Side-chain preferences of a nanobody against a helix-turn-helix regulator

The target was a helix-turn-helix transcriptional regulator from Mycobacteriales, or possibly one domain of it. Its site consisted mainly of helices and neighbouring loops, with hydrophobic side chains flanked by charged ones. The binder was a 121-residue nanobody, numbered sequentially rather than by an antibody scheme. All structures and outcomes described here were computed, and none was measured.

Target sequence: MTIKKAQLGRVDVRRFNIEEVAGIIGTSPSAVREMHKYGRGPVMYLLGKRLVCDEADLVAWVDRQKAKTARGELADQFRDPAEIDGAA

Starting nanobody: QVQLQESGGGLVQPGGSLRLSCAASGRTISTDNMSWFRQAPGKEREFVAVASGLGGPPFYADSVQGRFTVSRDDAKNTVYLQMNSLKPEDTAVYYCAIFIVPRTSGIAGYWGQGTQVTVSA

Co-folded model of the target and the binder:
Amino acid sequence: MTIKKAQLGRVDVRRFNIEEVAGIIGTSPSAVREMHKYGRGPVMYLLGKRLVCDEADLVAWVDRQKAKTARGELADQFRDPAEIDGAA
Amino acid sequence: QVQLQESGGGLVQPGGSLRLSCAASGRTISTDNMSWFRQAPGKEREFVAVASGLGGPPFYADSVQGRFTVSRDDAKNTVYLQMNSLKPEDTAVYYCAIFIVPRTSGIAGYWGQGTQVTVSA
Repeated sequence: MTIKKAQLGRVDVRRFNIEEVAGIIGTSPSAVREMHKYGRGPVMYLLGKRLVCDEADLVAWVDRQKAKTARGELADQFRDPAEIDGAA
Repeated sequence: QVQLQESGGGLVQPGGSLRLSCAASGRTISTDNMSWFRQAPGKEREFVAVASGLGGPPFYADSVQGRFTVSRDDAKNTVYLQMNSLKPEDTAVYYCAIFIVPRTSGIAGYWGQGTQVTVSA
């Protein structure tokens, strides 16, 4: 029996390929490859011959971007806890 | 619940043009990265373009750079894919997708049903 794609509303995925990472973070697959080449992107590794990213590692990378760069109202909720404690 | 509905697919000759639309409901998409993917028979789904949220620039797969243009109309909660200079290798089902990265763990992906684009003489 084939599972039909027409039932997609929300898809929980554990591992992403380069194409999916590009869509998630809002860039191109070429840029994701470049980030990996220079050690700047989310943790990615080869599974066979395919470059993949585990969900937890992608989320962790996004969290690090927030911790480093967030500004604006209520941004403290994303900042390093040591910074938040220091500001109190 | 987030729902996405693609439209605008069809049969076109090589060199022709089509404009795809993706209308979103259940969520205001102005801050979301909205992506187009495509899947040809027997192949894995591949990235085509992303309309970045928050005023960011669009990005494209190398195979469509210069021929496809993604745009958004946030007032209509809709994104578009203008496809020019179409080639037979562009034949695929085209999907739009939103990926939401919440503060909690997990990435939520929402996909439309897809719209068929066929490029043949």

Initially, the binder's framework residues Phe37 and Phe47 lay against target Glu19 and its neighbours, while Val50 and Phe59 of CDR2 covered the target loop at Gly26 and Thr27. From CDR3, Phe99 met target Gly23 and Ile24, and Ile107 occupied an adjacent hydrophobic patch. Each design mutated the working design, meaning the best nanobody so far, and was compared with it.

1. The Gly106 to Phe variant was predicted to keep its affinity. This CDR3 glycine had grazed target Glu55, and the ring added only a glancing contact with target Val59, apparently burying too little surface to matter. The working design was unchanged.

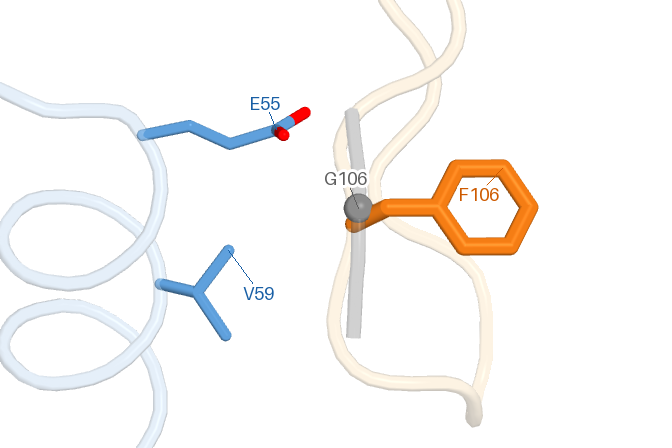
Gly106 to Phe beside target Glu55 and Val59, with the old side chain in gray, the new one in orange and target residues in blue. The close-ups each come from a single predicted structure, whose polar contacts are dashed; the text counts only contacts that most of the models share.

2. There was reason to expect that Val101 to Ile made binding neither stronger nor weaker. In CDR3, valine had brushed target Ile24 and Val62, whereas isoleucine packed against Val62 alone. The firmer contact brought no evident benefit, and valine was retained.

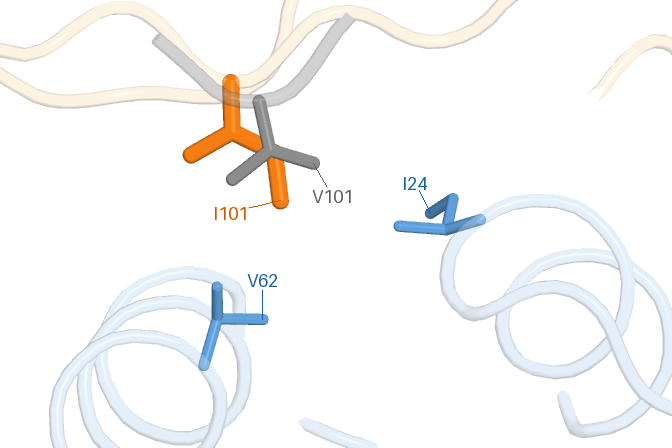
Val101 to Ile with target Ile24 and Val62.

3. Judged against the working design, Phe99 to Leu with Tyr110 to Gln conferred greatly diminished predicted binding. These CDR3 rings had rested on target Gly23 and Ile24, and on target Gly9, respectively. The variant could not be placed reliably, so its contacts offered no explanation, and it was discarded.

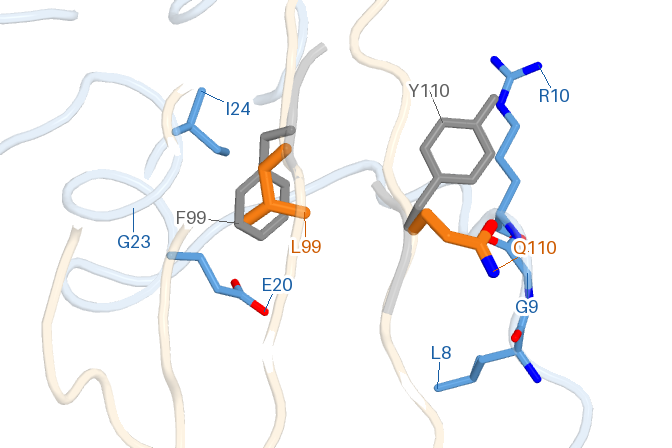
Phe99 to Leu and Tyr110 to Gln, overlaid on the earlier pose, near target Gly9, Gly23 and Ile24.

4. Gly106 to Ser was examined, and modelled binding was essentially unaffected. Serine only skimmed target Arg10 and Glu55. Since small polar and large aromatic residues were both tolerated, the position seemed peripheral. Glycine stayed.

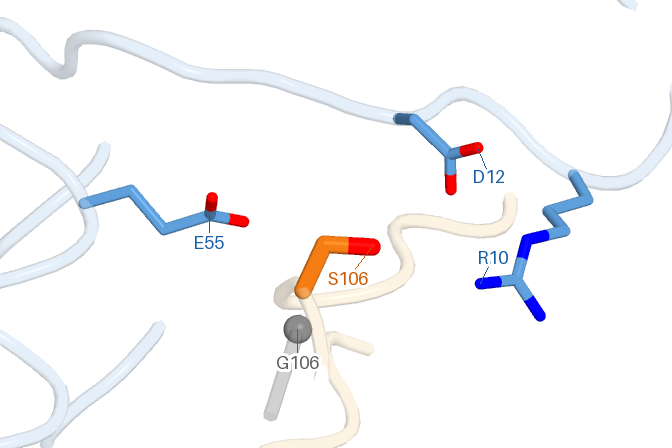
Gly106 to Ser with target Arg10, Asp12 and Glu55.

5. The variant combining Ser35 to Val and Tyr110 to Gln retained about the same computed affinity. In CDR1, valine packed against target Gly23, which serine had only grazed, but the binder lost the contacts of Phe99 with Gly23 and of residue 110 with target Gly9. Neither mutation was kept. Tolerance of Gln110 here cast suspicion on Leu99 in design 3.

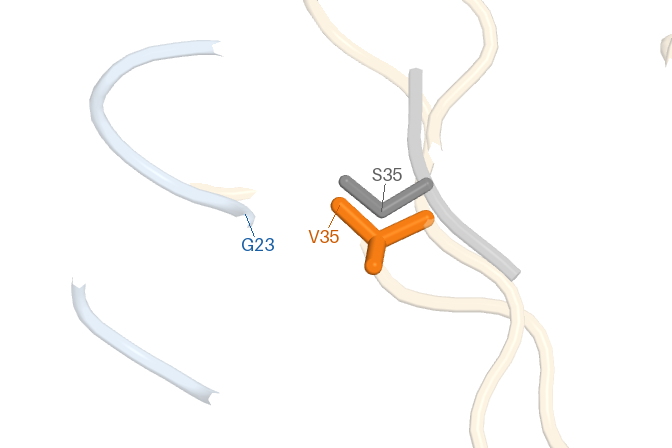
Ser35 to Val against target Gly23.

6. Ser35 to Asp together with Phe99 to Met was expected to make binding far weaker. Both original residues faced target Gly23, and no dependable pose emerged without them. Burying a carboxylate against the helix or replacing a flat ring with a flexible chain could each have been costly. The pair was rejected.

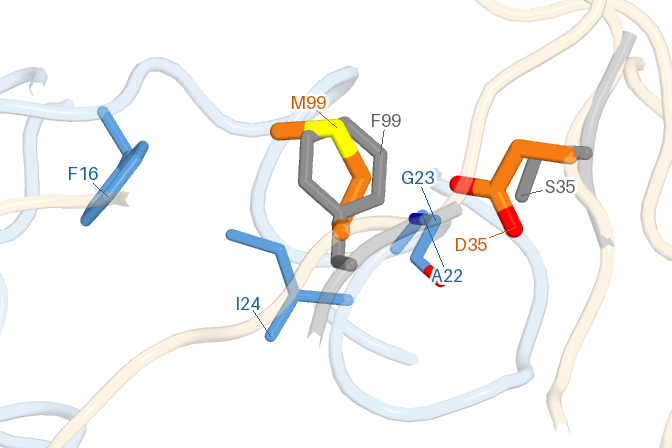
Ser35 to Asp and Phe99 to Met, overlaid on the earlier pose, near target Ala22, Gly23 and Ile24.

7. Relative to the working design, Val50 to His with Ile107 to His sharply reduced predicted binding. Val50 had covered target Gly26 and Thr27, while Ile107 had packed among target Phe16, Ile24, Glu55, Leu58 and Val59. Polar rings probably suited these close-fitting positions poorly, although the uncertain pose left the cause unresolved. Both mutations were dropped.

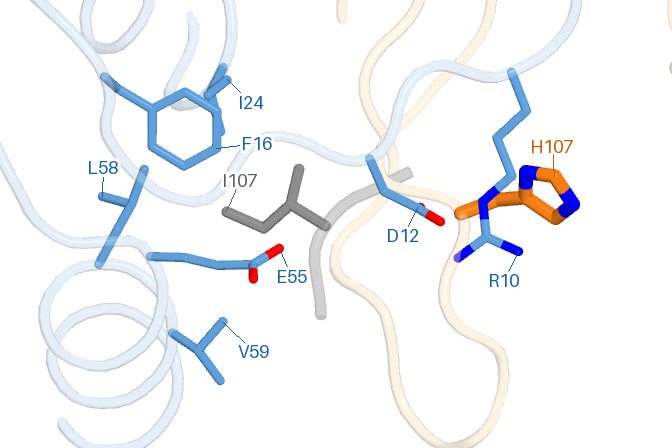
Ile107 to His, overlaid on the earlier pose, among target Phe16, Ile24, Glu55, Leu58 and Val59.

8. When Arg103 to Asn was examined, computed binding was about the same. The CDR3 arginine had lain against target Phe78, whereas asparagine lightly touched target Asp63 and Lys66. The binder's Ile107 also stopped packing on target Glu55. Neither lost contact appeared essential, and arginine remained.

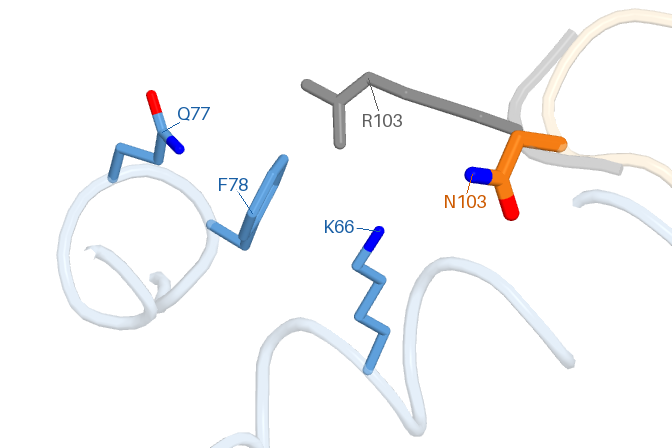
Arg103 to Asn with target Lys66, Gln77 and Phe78.

9. The variant carrying Arg103 to Ile and Ile107 to Tyr lost much of its predicted affinity and was set aside. It had no trustworthy pose. Because position 103 had just tolerated a substitution, the likelier cause was a tyrosine too bulky for the patch around target Phe16 and Leu58, although neither mutation was isolated.

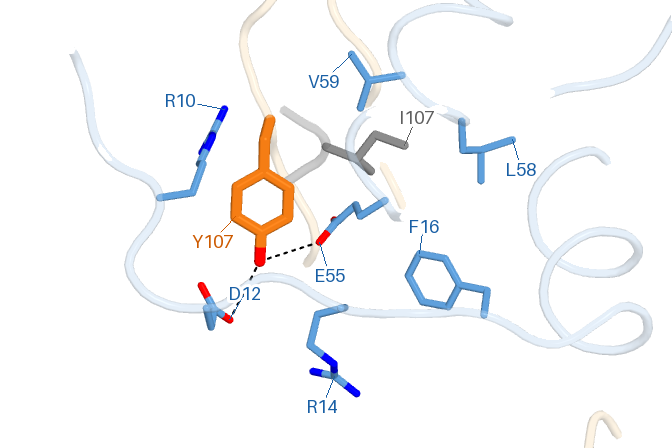
Ile107 to Tyr near target Phe16, Glu55, Leu58 and Val59.

10. Pro102 to Ser was expected to make binding far stronger. Proline had made no lasting contact and serine merely brushed target Val59, but their CDR3 neighbours gained interactions: Val101 packed against Val59, and Arg103 formed a salt bridge with target Asp63. Removing proline's backbone constraint plausibly let the loop settle against this helix. Although hydrogen bonds from binder Asn33 to target Ile24 and binder Asp62 to target Ser30 were lost, this became the working design.

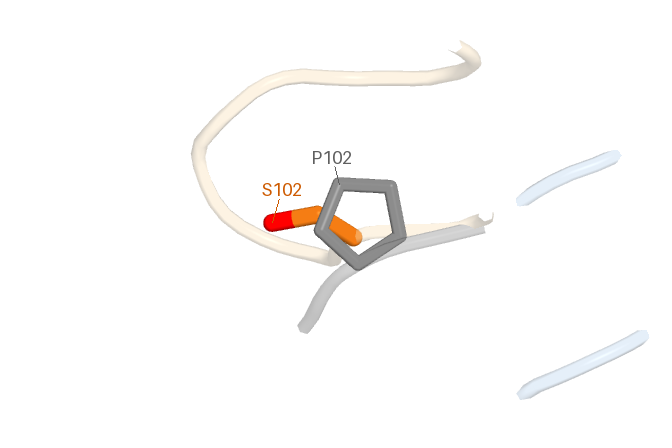
Pro102 to Ser, with the old binder overlaid on the new pose and no target residue close enough to draw.

11. Compared with the new working design, Ser52 to Gly with Phe99 to Leu conferred diminished predicted binding. In CDR2, glycine gave up serine's light contact with target Gly26. Leucine still packed on target Gly23 and Ile24, but a hydrogen bond that binder Ser35 had by then formed with the Gly23 backbone disappeared. Either mutation might have loosened this region, and neither was kept.

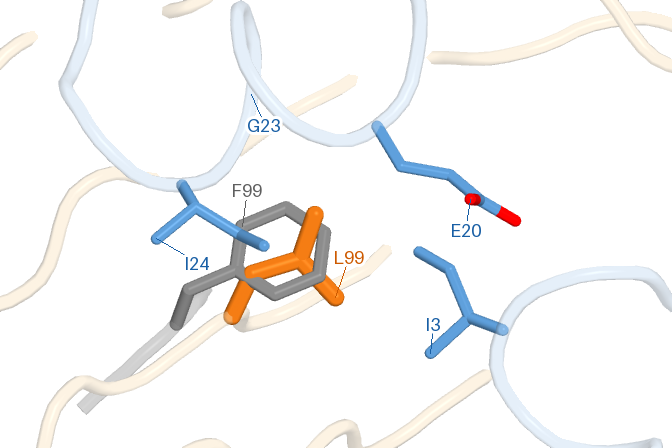
Phe99 to Leu with target Glu20, Gly23 and Ile24.

12. Asp32 to Glu was examined and left modelled binding essentially unchanged. Neither acid at this CDR1 position made steady contact with the target, so the extra length presumably had nothing to engage. Aspartate was retained.

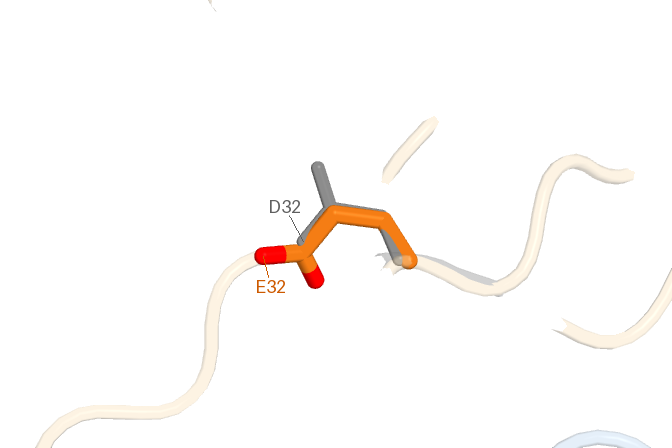
Asp32 to Glu, with no target residue close enough to draw.

13. The variant with Ser35 to Gly and Phe59 to Leu suffered a large loss of predicted affinity. Glycine could not supply the hydrogen bond to target Gly23, and leucine reached target Thr27 and Ser28 but no longer Gly26. The pose shifted, costing binder Phe47 its contact with Gly23 and Ile107 a backbone hydrogen bond to target Arg14. The two smaller residues together seemed to seat the binder less securely, and they were rejected.

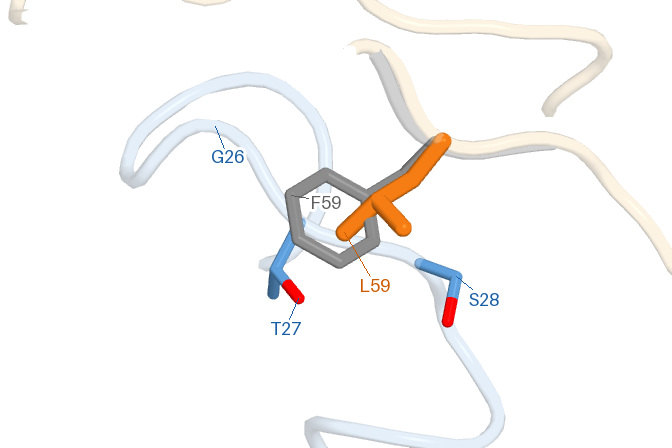
Phe59 to Leu with target Gly26, Thr27 and Ser28, the old binder overlaid on the new pose.

14. There was reason to expect that Ser105 to Thr with Gly109 to Asp made binding stronger. Neither CDR3 position had been in steady contact, and threonine remained free, but aspartate formed a salt bridge with target Arg14. Binder Asn33 also regained its hydrogen bond to the target Ile24 backbone. The charge pair was a plausible explanation, though untested alone, and both mutations entered the working design.

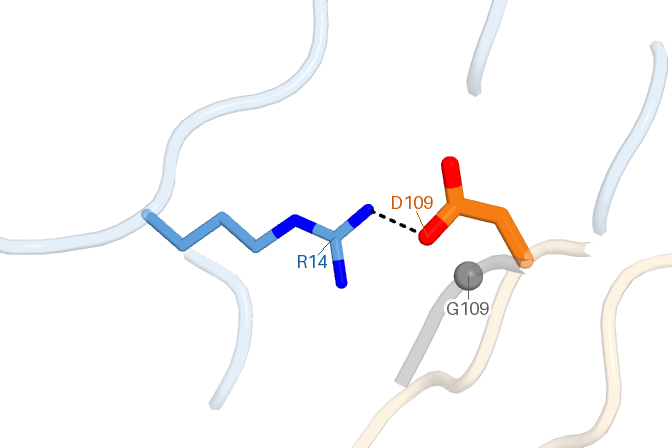
Gly109 to Asp beside target Arg14.

15. Judged against that design, Asn33 to Pro with Ser102 to Tyr lowered predicted binding. In CDR1, proline still lay against target Gly26 but could not donate the hydrogen bond to target Ile24. Tyrosine grazed target Val59, as serine had, and lost a faint contact with target Pro81. The missing bond or altered loop geometry may have contributed, and the pair was discarded.

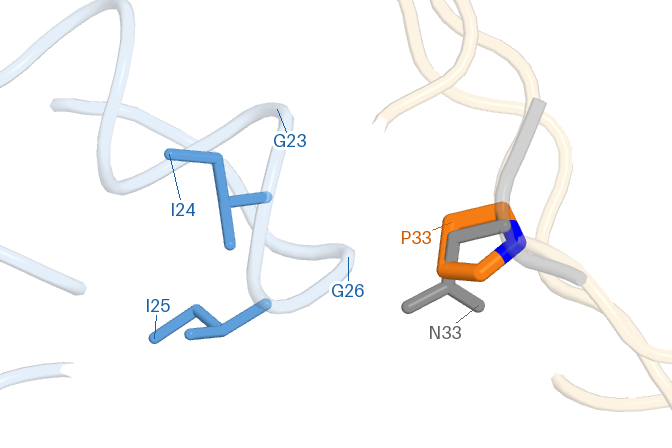
Asn33 to Pro with target Gly23, Ile24, Ile25 and Gly26.

16. Thr104 to Ile was examined, with no appreciable effect on computed binding. Neither residue at this CDR3 position engaged the target consistently, so the added hydrophobic surface probably went unused. Threonine stayed.

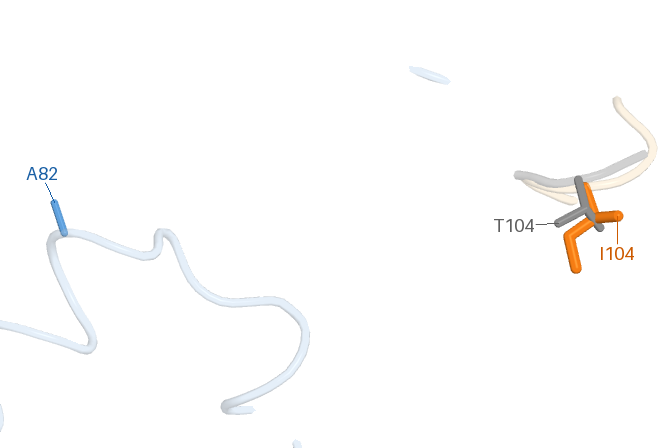
Thr104 to Ile near target Ala82.

17. The variant combining Phe99 to Tyr and Arg103 to Tyr was predicted to lose affinity. Tyr99 kept target Ile24 but left Gly23, and Tyr103 replaced the salt bridge to target Asp63 with glancing contacts to Asp63 and Val59. Binder Phe37 also lost target Glu20. Recovery of the hydrogen bond from binder Asp62 to target Ser30 apparently did not compensate, and neither mutation was kept.

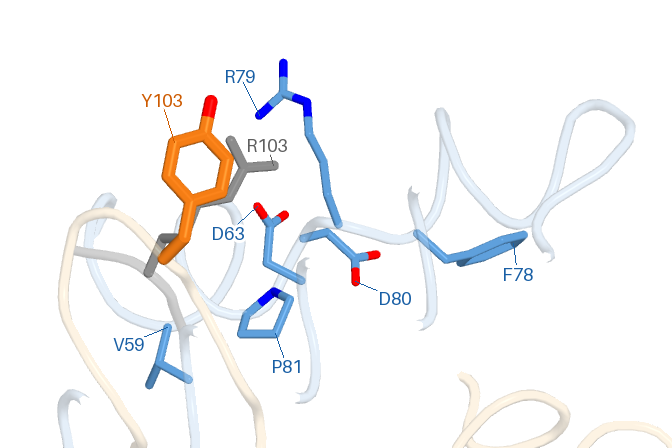
Arg103 to Tyr with target Val59, Asp63 and Phe78.

18. Asp32 to Tyr together with Ser52 to Asn was expected to make binding stronger. Tyrosine made no steady contact, whereas asparagine packed against target Gly26 and hydrogen-bonded to its backbone, which serine had only brushed. Binder Asn33 gave up its contacts with target Ile24 and Gly26. The longer amide may have suited this exposed backbone, though its contribution was not isolated, and both mutations joined the working design.

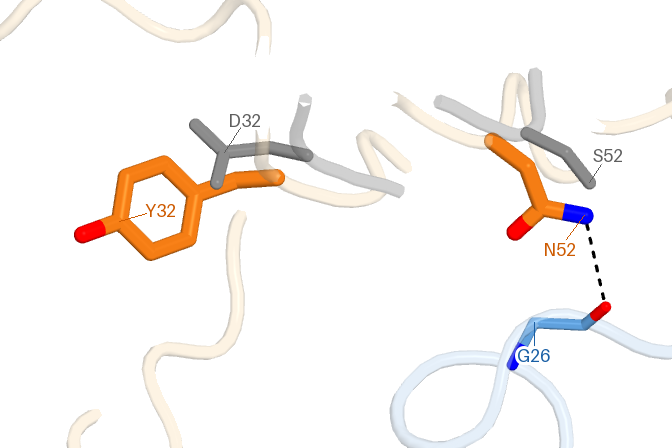
Ser52 to Asn and Asp32 to Tyr, shown with target Gly26.

19. Against the updated working design, Ile107 to Tyr with Asp109 to Met conferred much weaker predicted binding. Tyrosine touched only target Glu55 and Val59, losing Phe16, Ile24, Leu58 and two backbone hydrogen bonds. Methionine exchanged the salt bridge to target Arg14 for packing on target Glu20 and Ile24 and a backbone bond to target Val11. As the pose shifted, binder Val101 left target Val59 and Val62. New contacts, including those of binder Ala108 and Tyr110 with target Arg10, seemed a poor substitute, and the variant was rejected.

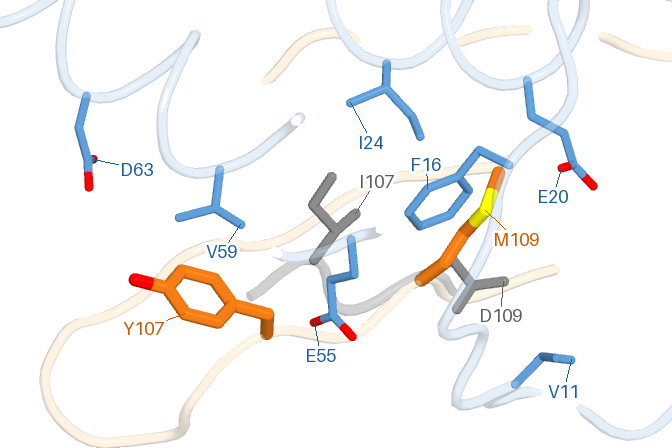
Ile107 to Tyr and Asp109 to Met near target Phe16, Ile24, Glu55 and Val59, the old binder overlaid on the new pose.

The best nanobody overall was design 18, which carried Asp32 to Tyr, Ser52 to Asn, Pro102 to Ser, Ser105 to Thr and Gly109 to Asp. Its interface was modelled with confidence, and its predicted binding was far better than at the start.

Final nanobody: QVQLQESGGGLVQPGGSLRLSCAASGRTISTYNMSWFRQAPGKEREFVAVANGLGGPPFYADSVQGRFTVSRDDAKNTVYLQMNSLKPEDTAVYYCAIFIVSRTTGIADYWGQGTQVTVSA

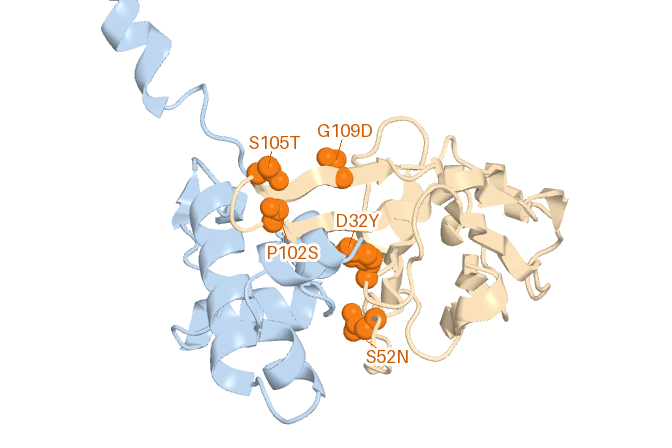
The final complex, with the target in pale blue, the binder in pale orange and side chains that differ from the start as orange spheres.

Taken together, the predictions favored a close-fitting hydrophobic centre on the binder: branched aliphatic residues at 107, among target Phe16, Ile24, Leu58 and Val59, and at 101, against target Val59 and Val62, with phenylalanine at 99 over target Gly23 and Ile24. Binder Val50 and Phe59 covered the target loop around Thr27. The unvaried framework residues Phe37 and Phe47 lay against target Glu19, and Glu44 paired with target Arg50.

Around this centre, the favored designs offered hydrogen bonds from binder Ser35 and Asn52 to the backbone of target Gly23 and Gly26, and complementary charges from Arg103 to target Asp63 and Asp109 to target Arg14. Serine in place of proline at 102 was the only gain traceable to a single mutation, while substitutions at 104 and 106 made little difference. The predictions argued against histidine or tyrosine at 107, replacing Phe99, and shrinking both Ser35 and Phe59, although all of that evidence came from paired mutations.